A nanobody against a carboxypeptidase-like regulatory domain

The surface covered by the binder consisted mostly of β-strands, with nonpolar side chains set among polar strand and loop residues. It belonged to a carboxypeptidase-like regulatory domain-containing protein from Cyclobacteriaceae, and the binder was a 125-residue nanobody (VHH).

Target sequence: MEIKGKVLAKEGAPIEGATVMVVDGPGSWSDMAAITSKTGEFSLDVNEAGVFKVSVFFNNQSKNYSLEPSSKNQEIVFK

Starting nanobody: QVQLVESGGGVVQPGRSLRLSCAASGSISNIDIVGWYRQAPGKQRELVASINLEYGTTNYADSVKGRFTISRDNSKNTMYLQMNSLKPEDTAVYYCYALKTLGIIGGTRELKAYWGQGTQVTVSS

Here is the predicted structure of the unmutated complex.
């Protein structure tokens, strides 16, 4: 199962080099993190369905999001 | 493969200081990011501070900027969180963490997080 998508700035530009980190989840959630690519993309390999808390941090800012595994790319607007 | 041990938590009055320590051991090569998260009762775990070890840059939550300082002693594989001017809202379990690169898959860098067991900080009059 994957949580995958893009991290975008508020104007829509992709954010490269952001840290995307699982910080909470159901049961035996995996300790996975990613650094976003040049196109803002990330993928987190997770072991279980359910709601994961994902911390995104970049340039001295951080914010938490609730995400679930999906076949669709998910967009995170980081402001 | 990476073991993290926190220490330095406790109960203090508002306005006082604490220094947390996080000692790392095991397979500690290729660690890219280290830092601290905290979790207050009924709240999500939130970033407090981090160090990007490749560039030496630090990140702080807005709520702790100017009061908390993260630092590292490379000779001891230990990082610290100096917490000054503590407030009741700083009450939480504080976790140190380390991110170790596993590889690059599909153009993205994949990392594994290692967490300490947590240390309780309570700020109460």
């Amino acid at each position: 199962m994957e949580i995958k998508g893009k991290v975008l700035a508020k104007e829509g530009a992709p954010i490269e080099g952001a840290t995307v980190m699982v910080v909470d989840g159901p049961g035996s959630w995996s300790d996975m993190a990613a650094i976003t690519s040049k196109t803002g993309e990330f993928s987190l390999d997770v072991n279980e369905a359910g709601v994961f808390k994902v911390s995104v941090f970049f340039n001295n800012q951080s914010k938490n999001y609730s995400l679930e595994p999906s076949s669709k790319n998910q967009e995170i607007v980081f402001k | 493969q990476v073991q993290l041990v926190e220490s330095g938590g406790g109960v203090v009055q508002p306005g006082r200081s604490l220094r947390l320590s996080c000692a790392a051991s095991g397979s500690i090569s290729n660690i890219d990011i280290v830092g601290w998260y905290r979790q207050a009762p009924g709240k999500q775990r939130e970033l407090v501070a981090s160090i990007n070890l490749e560039y030496g840059t630090t990140n702080y939550a807005d709520s702790v900027k100017g009061r908390f300082t993260i630092s590292r002693d490379n000779s001891k594989n230990t990082m610290y969180l100096q917490m000054n001017s503590l407030k009741p809202e700083d009450t939480a379990v504080y976790y140190c963490y380390a991110l170790k690169t596993l590889g690059i898959i599909g153009g993205t860098r994949e990392l594994k997080a290692y967490w300490g067991q947590g240390t309780q900080v309570t700020v109460s009059s």

All structures, and all verdicts on whether binding rose, fell or held, came from computation rather than measurement. Numbering runs sequentially along each chain and follows no antibody scheme. Residues belong to the binder unless marked as the target's.

In the starting model, CDR3 ran alongside a target strand, with R109, L111 and A113 forming backbone hydrogen bonds to target I35, A33 and D31, respectively. Framework Y37 and W115 rested on target M21 and V23, L47 lay against target F57, and CDR2 reached target N60. Each design was made from, and compared with, the best so far, termed the incumbent.

1. N59S/L111W/A113Y was predicted to make binding much weaker, and no reliable complex emerged. N59 had hydrogen-bonded to the backbone of target N60, while L111 and A113 had paired with the target strand. Large aromatic rings may have crowded that pairing, although the shortened side chain at 59 could also have contributed.

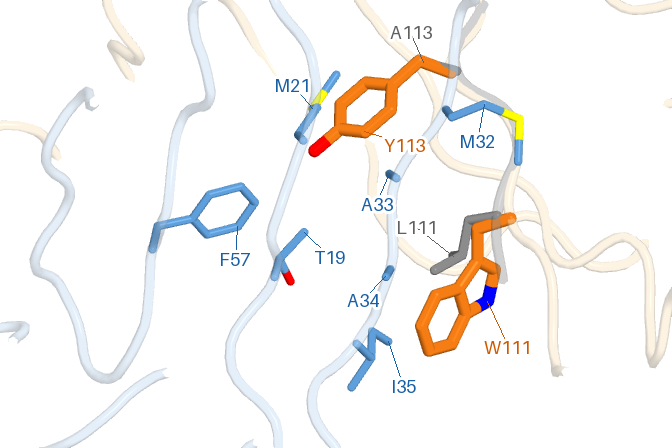
L111W/A113Y laid onto the earlier pose near target M21 and M32 to I35, with old side chains in gray, new ones in orange and target residues in blue. Only one of the repeated predictions is pictured each time, with dashes for its possible hydrogen bonds; the discussion ignores those that don't recur across predictions.

2. Against the incumbent, Y97M/L111Y/A113H was predicted to leave a far poorer binder. Y97 had rested on target M21, and L111 on target A33, A34 and I35. The variant could not be placed with confidence, so its contacts were unknown, but rings at 111 and 113 may again have been too bulky for closely paired backbones.

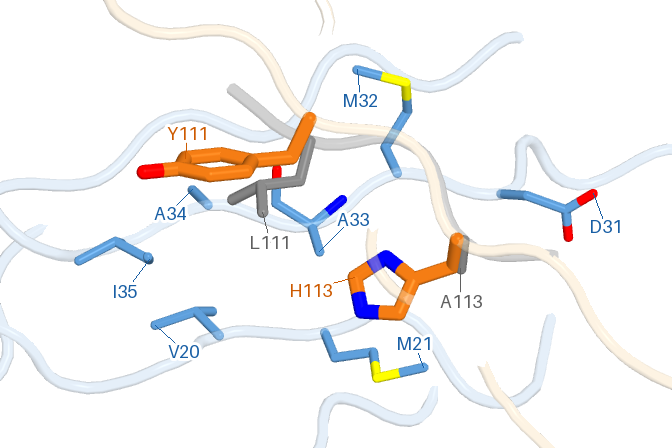
L111Y/A113H superimposed on the earlier pose, beside target M21 and D31 to I35.

3. In the L99N/E110N variant, the modelled hold on the target was weaker. L99 had packed against target M21 and A33, which asparagine only grazed. N110 exchanged the glutamate's contact with target M32 for a hydrogen bond to the backbone of target S43. That bond apparently did not repay the loss of packing on nonpolar side chains.

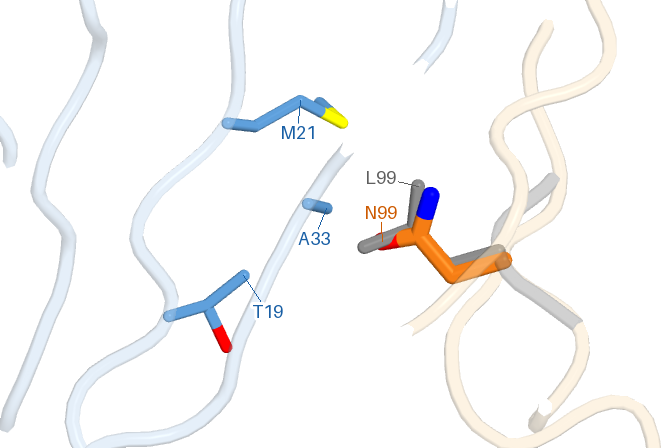
L99N with target T19, M21 and A33.

4. Carrying L102K/K112D/A113T, the nanobody was expected to bind much less readily, and its position became uncertain. K112 had formed a salt bridge with target D31, so aspartate would have turned attraction into repulsion. The design also put a branched residue at the backbone-paired position 113 and a charge at 102, which had brushed target M32. Their effects could not be separated.

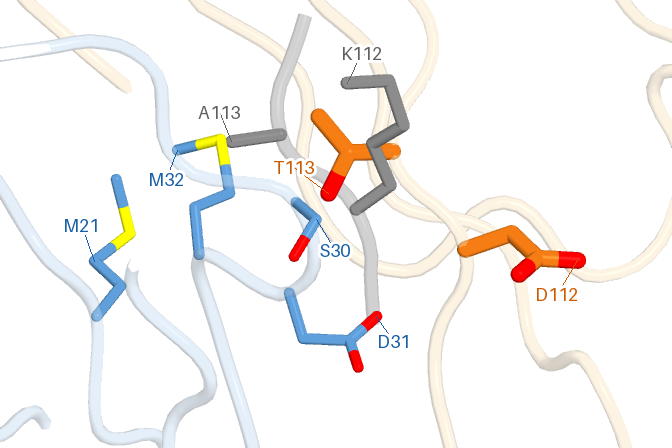
K112D/A113T near target M21, S30, D31 and M32.

5. Y97N/E110G/L111M made predicted binding far weaker and gave no dependable binding geometry. Asparagine offered less surface for target M21 than tyrosine had, and glycine removed the side chain that had met target M32, perhaps loosening CDR3 as well. Methionine kept position 111 nonpolar, and its share of the loss was unclear.

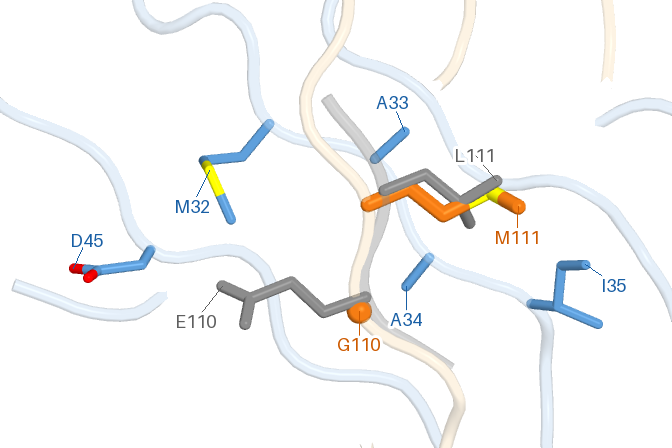
E110G/L111M beside target M32 to I35 and D45.

6. Relative to the incumbent, S50W/G107Q was computed to be a much poorer binder, with no well-defined placement. S50 had only skimmed target F57, and G107 target S37. Such light contacts need not imply spare room: tryptophan may have crowded the phenylalanine, or the loop may have depended on the flexibility of glycine.

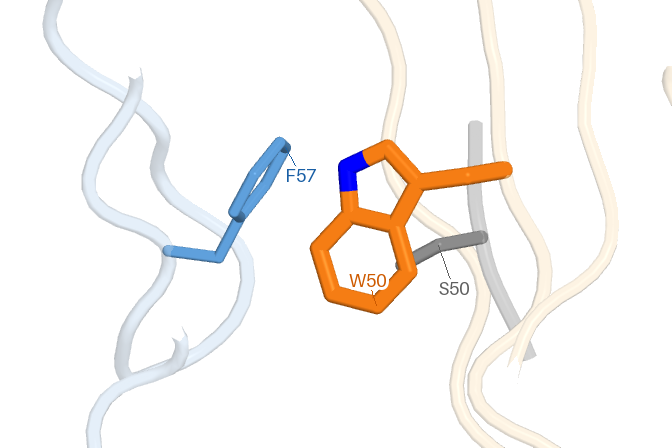
S50W next to target F57.

7. With T58H/T108H/A113N, the predicted grip on the target was far weaker. T58 had lightly touched target N60, T108 had lain against target E41, and A113 had both packed on and hydrogen-bonded to target D31. No trustworthy complex was obtained, although the result was consistent with limited room at 113.

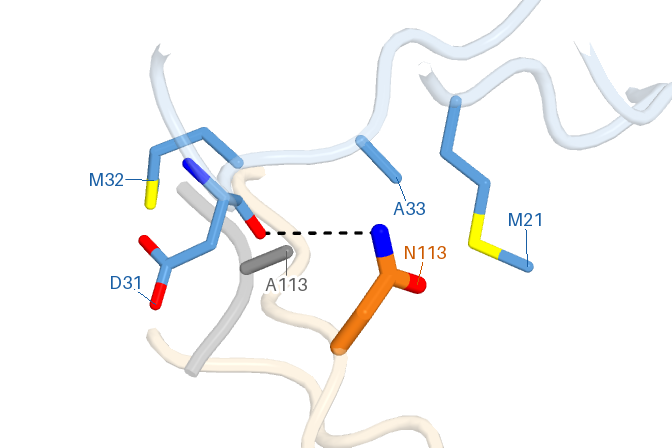
A113N among target M21, D31, M32 and A33.

8. Bearing T108I/R109I/K112R, the nanobody was predicted to bind much more readily, and this design became the incumbent. I108 kept the contact with target E41 and added target F42. I109 preserved the backbone bond and packing with target I35, while R112 retained the salt bridge to target D31 and also packed against it. Isoleucine favors extended backbones and offers nonpolar surface, which plausibly suited this strand, though no mutation was tested alone. Elsewhere N59 gained contact with target F57, I33 eased away from target T19, and N59 and Y60 lost their hydrogen bonds to target N60.

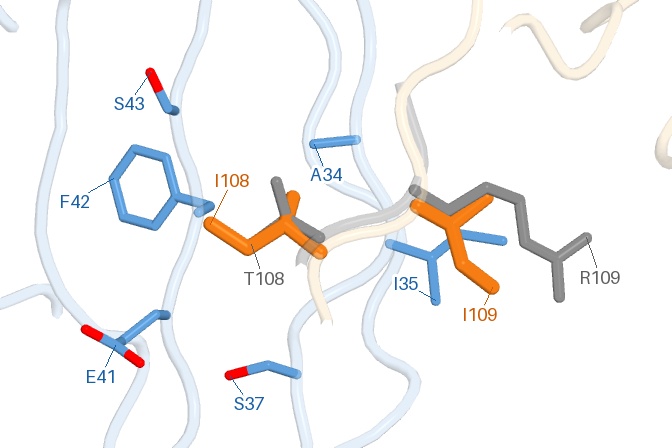
T108I/R109I with target A34, I35, S37 and E41 to S43.

9. I33W/L111G/A113N was computed to weaken binding severely, leaving the complex unresolved. Glycine stripped away the side chain that had covered target A33 to I35, and asparagine enlarged the residue paired with target D31. Tryptophan added bulk in CDR1, where I33 had grazed target T19 and I35. Any of these could have been responsible.

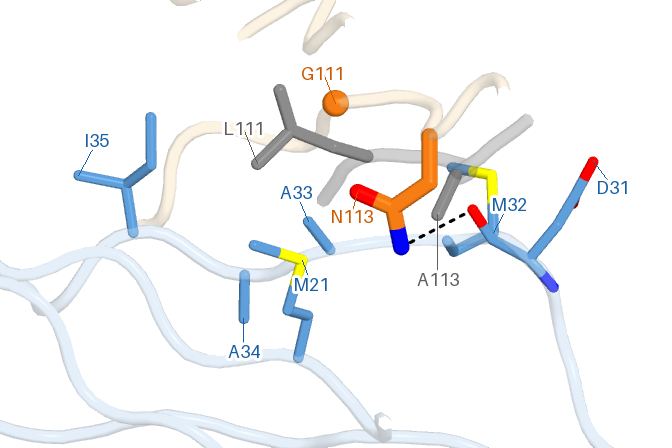
L111G/A113N near target M21 and D31 to I35.

10. Compared with the incumbent, L111M/R112K left predicted binding about the same, and the mutations were not kept. M111 maintained the backbone bond to target A33 and packed on target A33 and I35, though no longer on target A34. K112 made only slight contact with target D31, without a salt bridge. A flexible aliphatic residue therefore seemed acceptable at 111, and the salt bridge seemed dispensable.

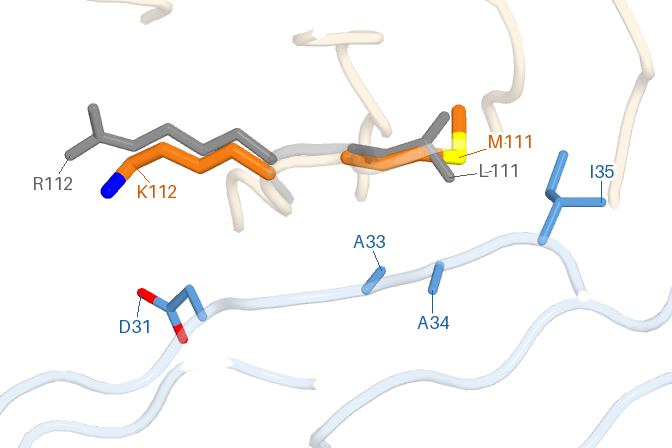
L111M/R112K beside target D31, A33, A34 and I35.

11. In the L99R/L102P/L111V variant, the computed hold on the target was much weaker, and no convincing arrangement was found. L99 and L102 had rested on target M21 and M32, respectively. Arginine brought charge to a nonpolar contact, proline constrained the loop, and valine shortened the reach of 111, all plausible costs along this part of the target.

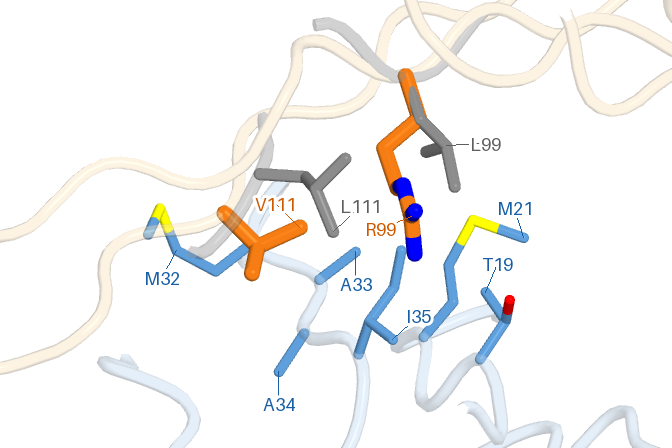
L99R/L111V overlaid on the earlier pose, with target T19, M21 and M32 to I35.

12. With D32L/E54R, the nanobody was expected to bind more readily, and both mutations were carried into a new incumbent. Neither original residue had made steady contact with the target. L32 just reached target I35, and R54 remained out of contact. These contacts explained little, although removing acidic residues may have helped against a target with a net negative charge.

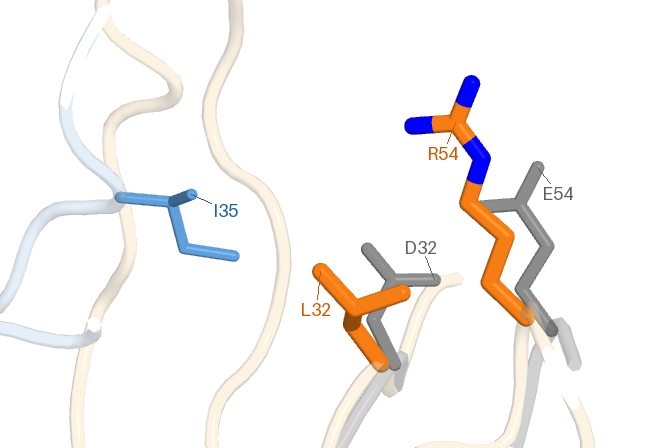
D32L/E54R with target I35.

13. T58N/N59L/L111Y made modelled binding far weaker. Y111 still packed on target A34 and I35 but lost both the packing and the backbone bond to target A33. L99 shifted from target M21 to target I35, and I108 left target E41 and F42, suggesting that the ring had displaced CDR3. N58 still only brushed target N60. L59 added target N59 to its contacts with target F57 and N60, I33 met target T19, and S50 met target F57, but these gains evidently did not compensate.

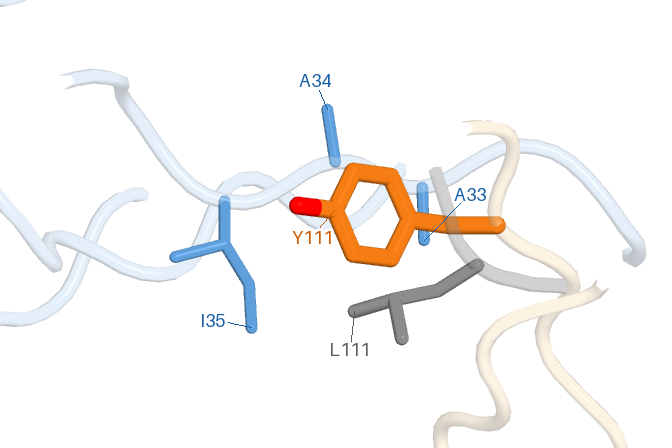
L111Y against target A33, A34 and I35.

14. Set against the incumbent, T58S/I109P/L111Q was predicted to be a far poorer binder and had no credible docked structure. T58 had been marginal at target N60, whereas I109 and L111 had paired with target I35 and A33. Proline lacks the amide hydrogen used in strand pairing, and glutamine placed a polar group over nonpolar residues, so either may have disrupted the pairing.

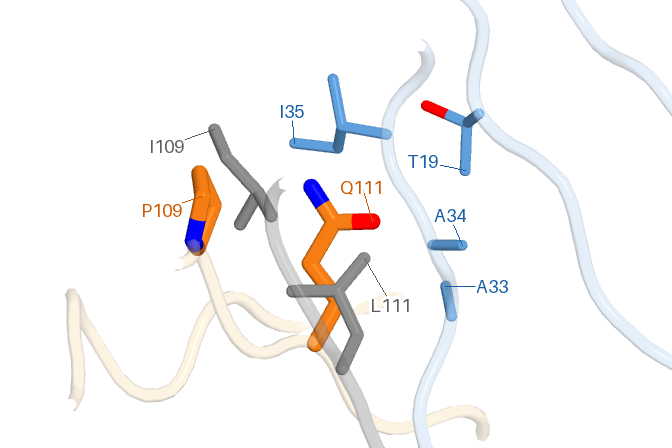
I109P/L111Q near target T19, A33, A34 and I35.

15. For N59L/G107E/I109D, the expected grip on the target was much weaker, and the binder's location could not be settled. N59 had packed on target F57 and N60, and G107 had skimmed target T36 and S37. Aspartate is a poor strand former and an unlikely partner for target I35, and the added negative charges may also have been unfavorable near target E41.

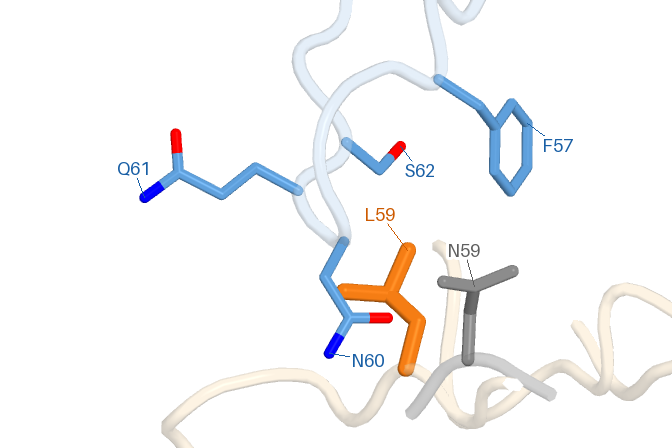
N59L with target F57, N60, Q61 and S62.

16. Given I28L/N30G/Y55T, the nanobody was predicted to bind more readily, and it replaced the incumbent. None of these positions touched the target steadily before or after mutation. Elsewhere, I33 settled onto target T19 and I35 and S50 onto target F57, while R112 lost its salt bridge to target D31. The benefit was presumably indirect, perhaps through the conformations of CDR1 and CDR2.

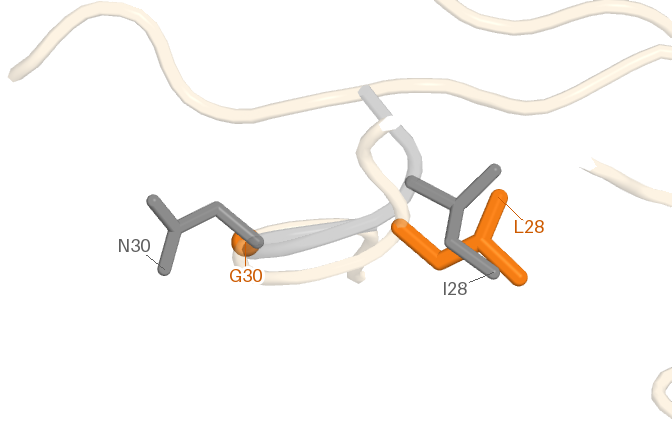
I28L/N30G, with no target residue close enough to be drawn.

17. G107Q/I108E was predicted to reduce binding sharply, and the model gave no reliable complex. G107 had passed lightly over target I35 to S37, and I108 had packed on target E41 and F42. Glutamate replaced that nonpolar surface with a charge likely to repel target E41, while glutamine may have restricted the loop.

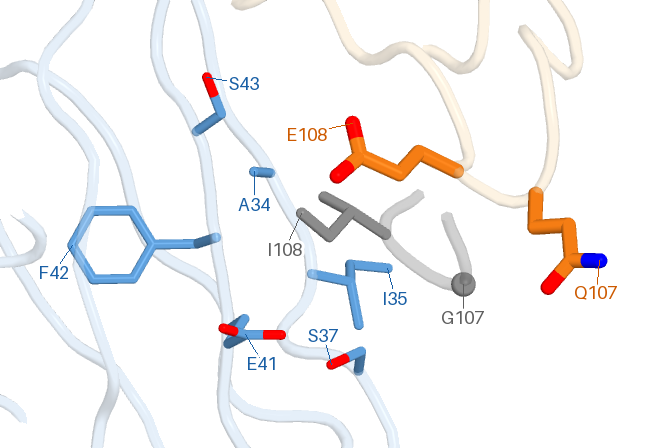
G107Q/I108E near target A34, I35, S37 and E41 to S43.

The best design overall was design 16, which combined I28L/N30G/D32L/E54R/Y55T/T108I/R109I/K112R. It was predicted to bind far better than the starting nanobody, with a confidently modelled interface.

Final sequence: QVQLVESGGGVVQPGRSLRLSCAASGSLSGILIVGWYRQAPGKQRELVASINLRTGTTNYADSVKGRFTISRDNSKNTMYLQMNSLKPEDTAVYYCYALKTLGIIGGIIELRAYWGQGTQVTVSS

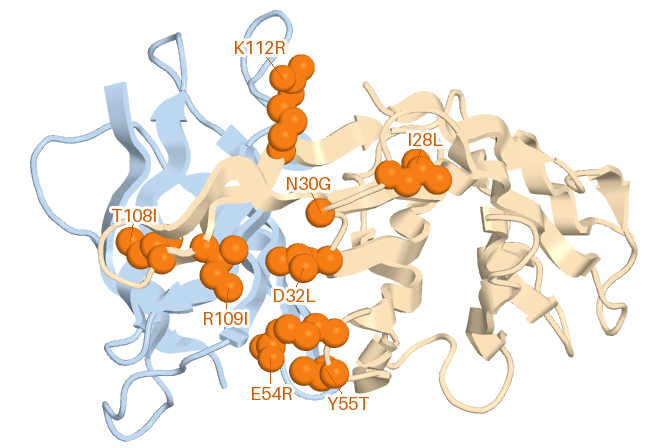
The final complex, with the target in pale blue, the binder in pale orange and side chains that differ from the start as orange spheres.

The predictions favored a binder whose CDR3 paired with the target strand, through backbone bonds from 109, 111 and 113 to target I35, A33 and D31. They favored isoleucine at 108 and 109, against target E41, F42 and I35, leucine or methionine at 111, and alanine at 113. Position 112 accepted arginine or lysine without a persistent salt bridge.

Beside this strand, the preferred models covered target M21 with Y37, Y97, L99 and W115, target M32 with L102, and target F57 with L47, S50 and N59. Polar contacts completed the interface: Y37 with target S55, Q44 and R45 with target N64, and N59, Y60 and K65 with target N60. Of these, the framework residues were never varied.

The predictions argued against aromatic residues at 111, larger residues at 113, polar or charged residues at 99, acidic residues at 108, 109 or 112, proline within the paired strand, and replacement of G107. Because every design combined mutations, these preferences remained inferences about individual positions.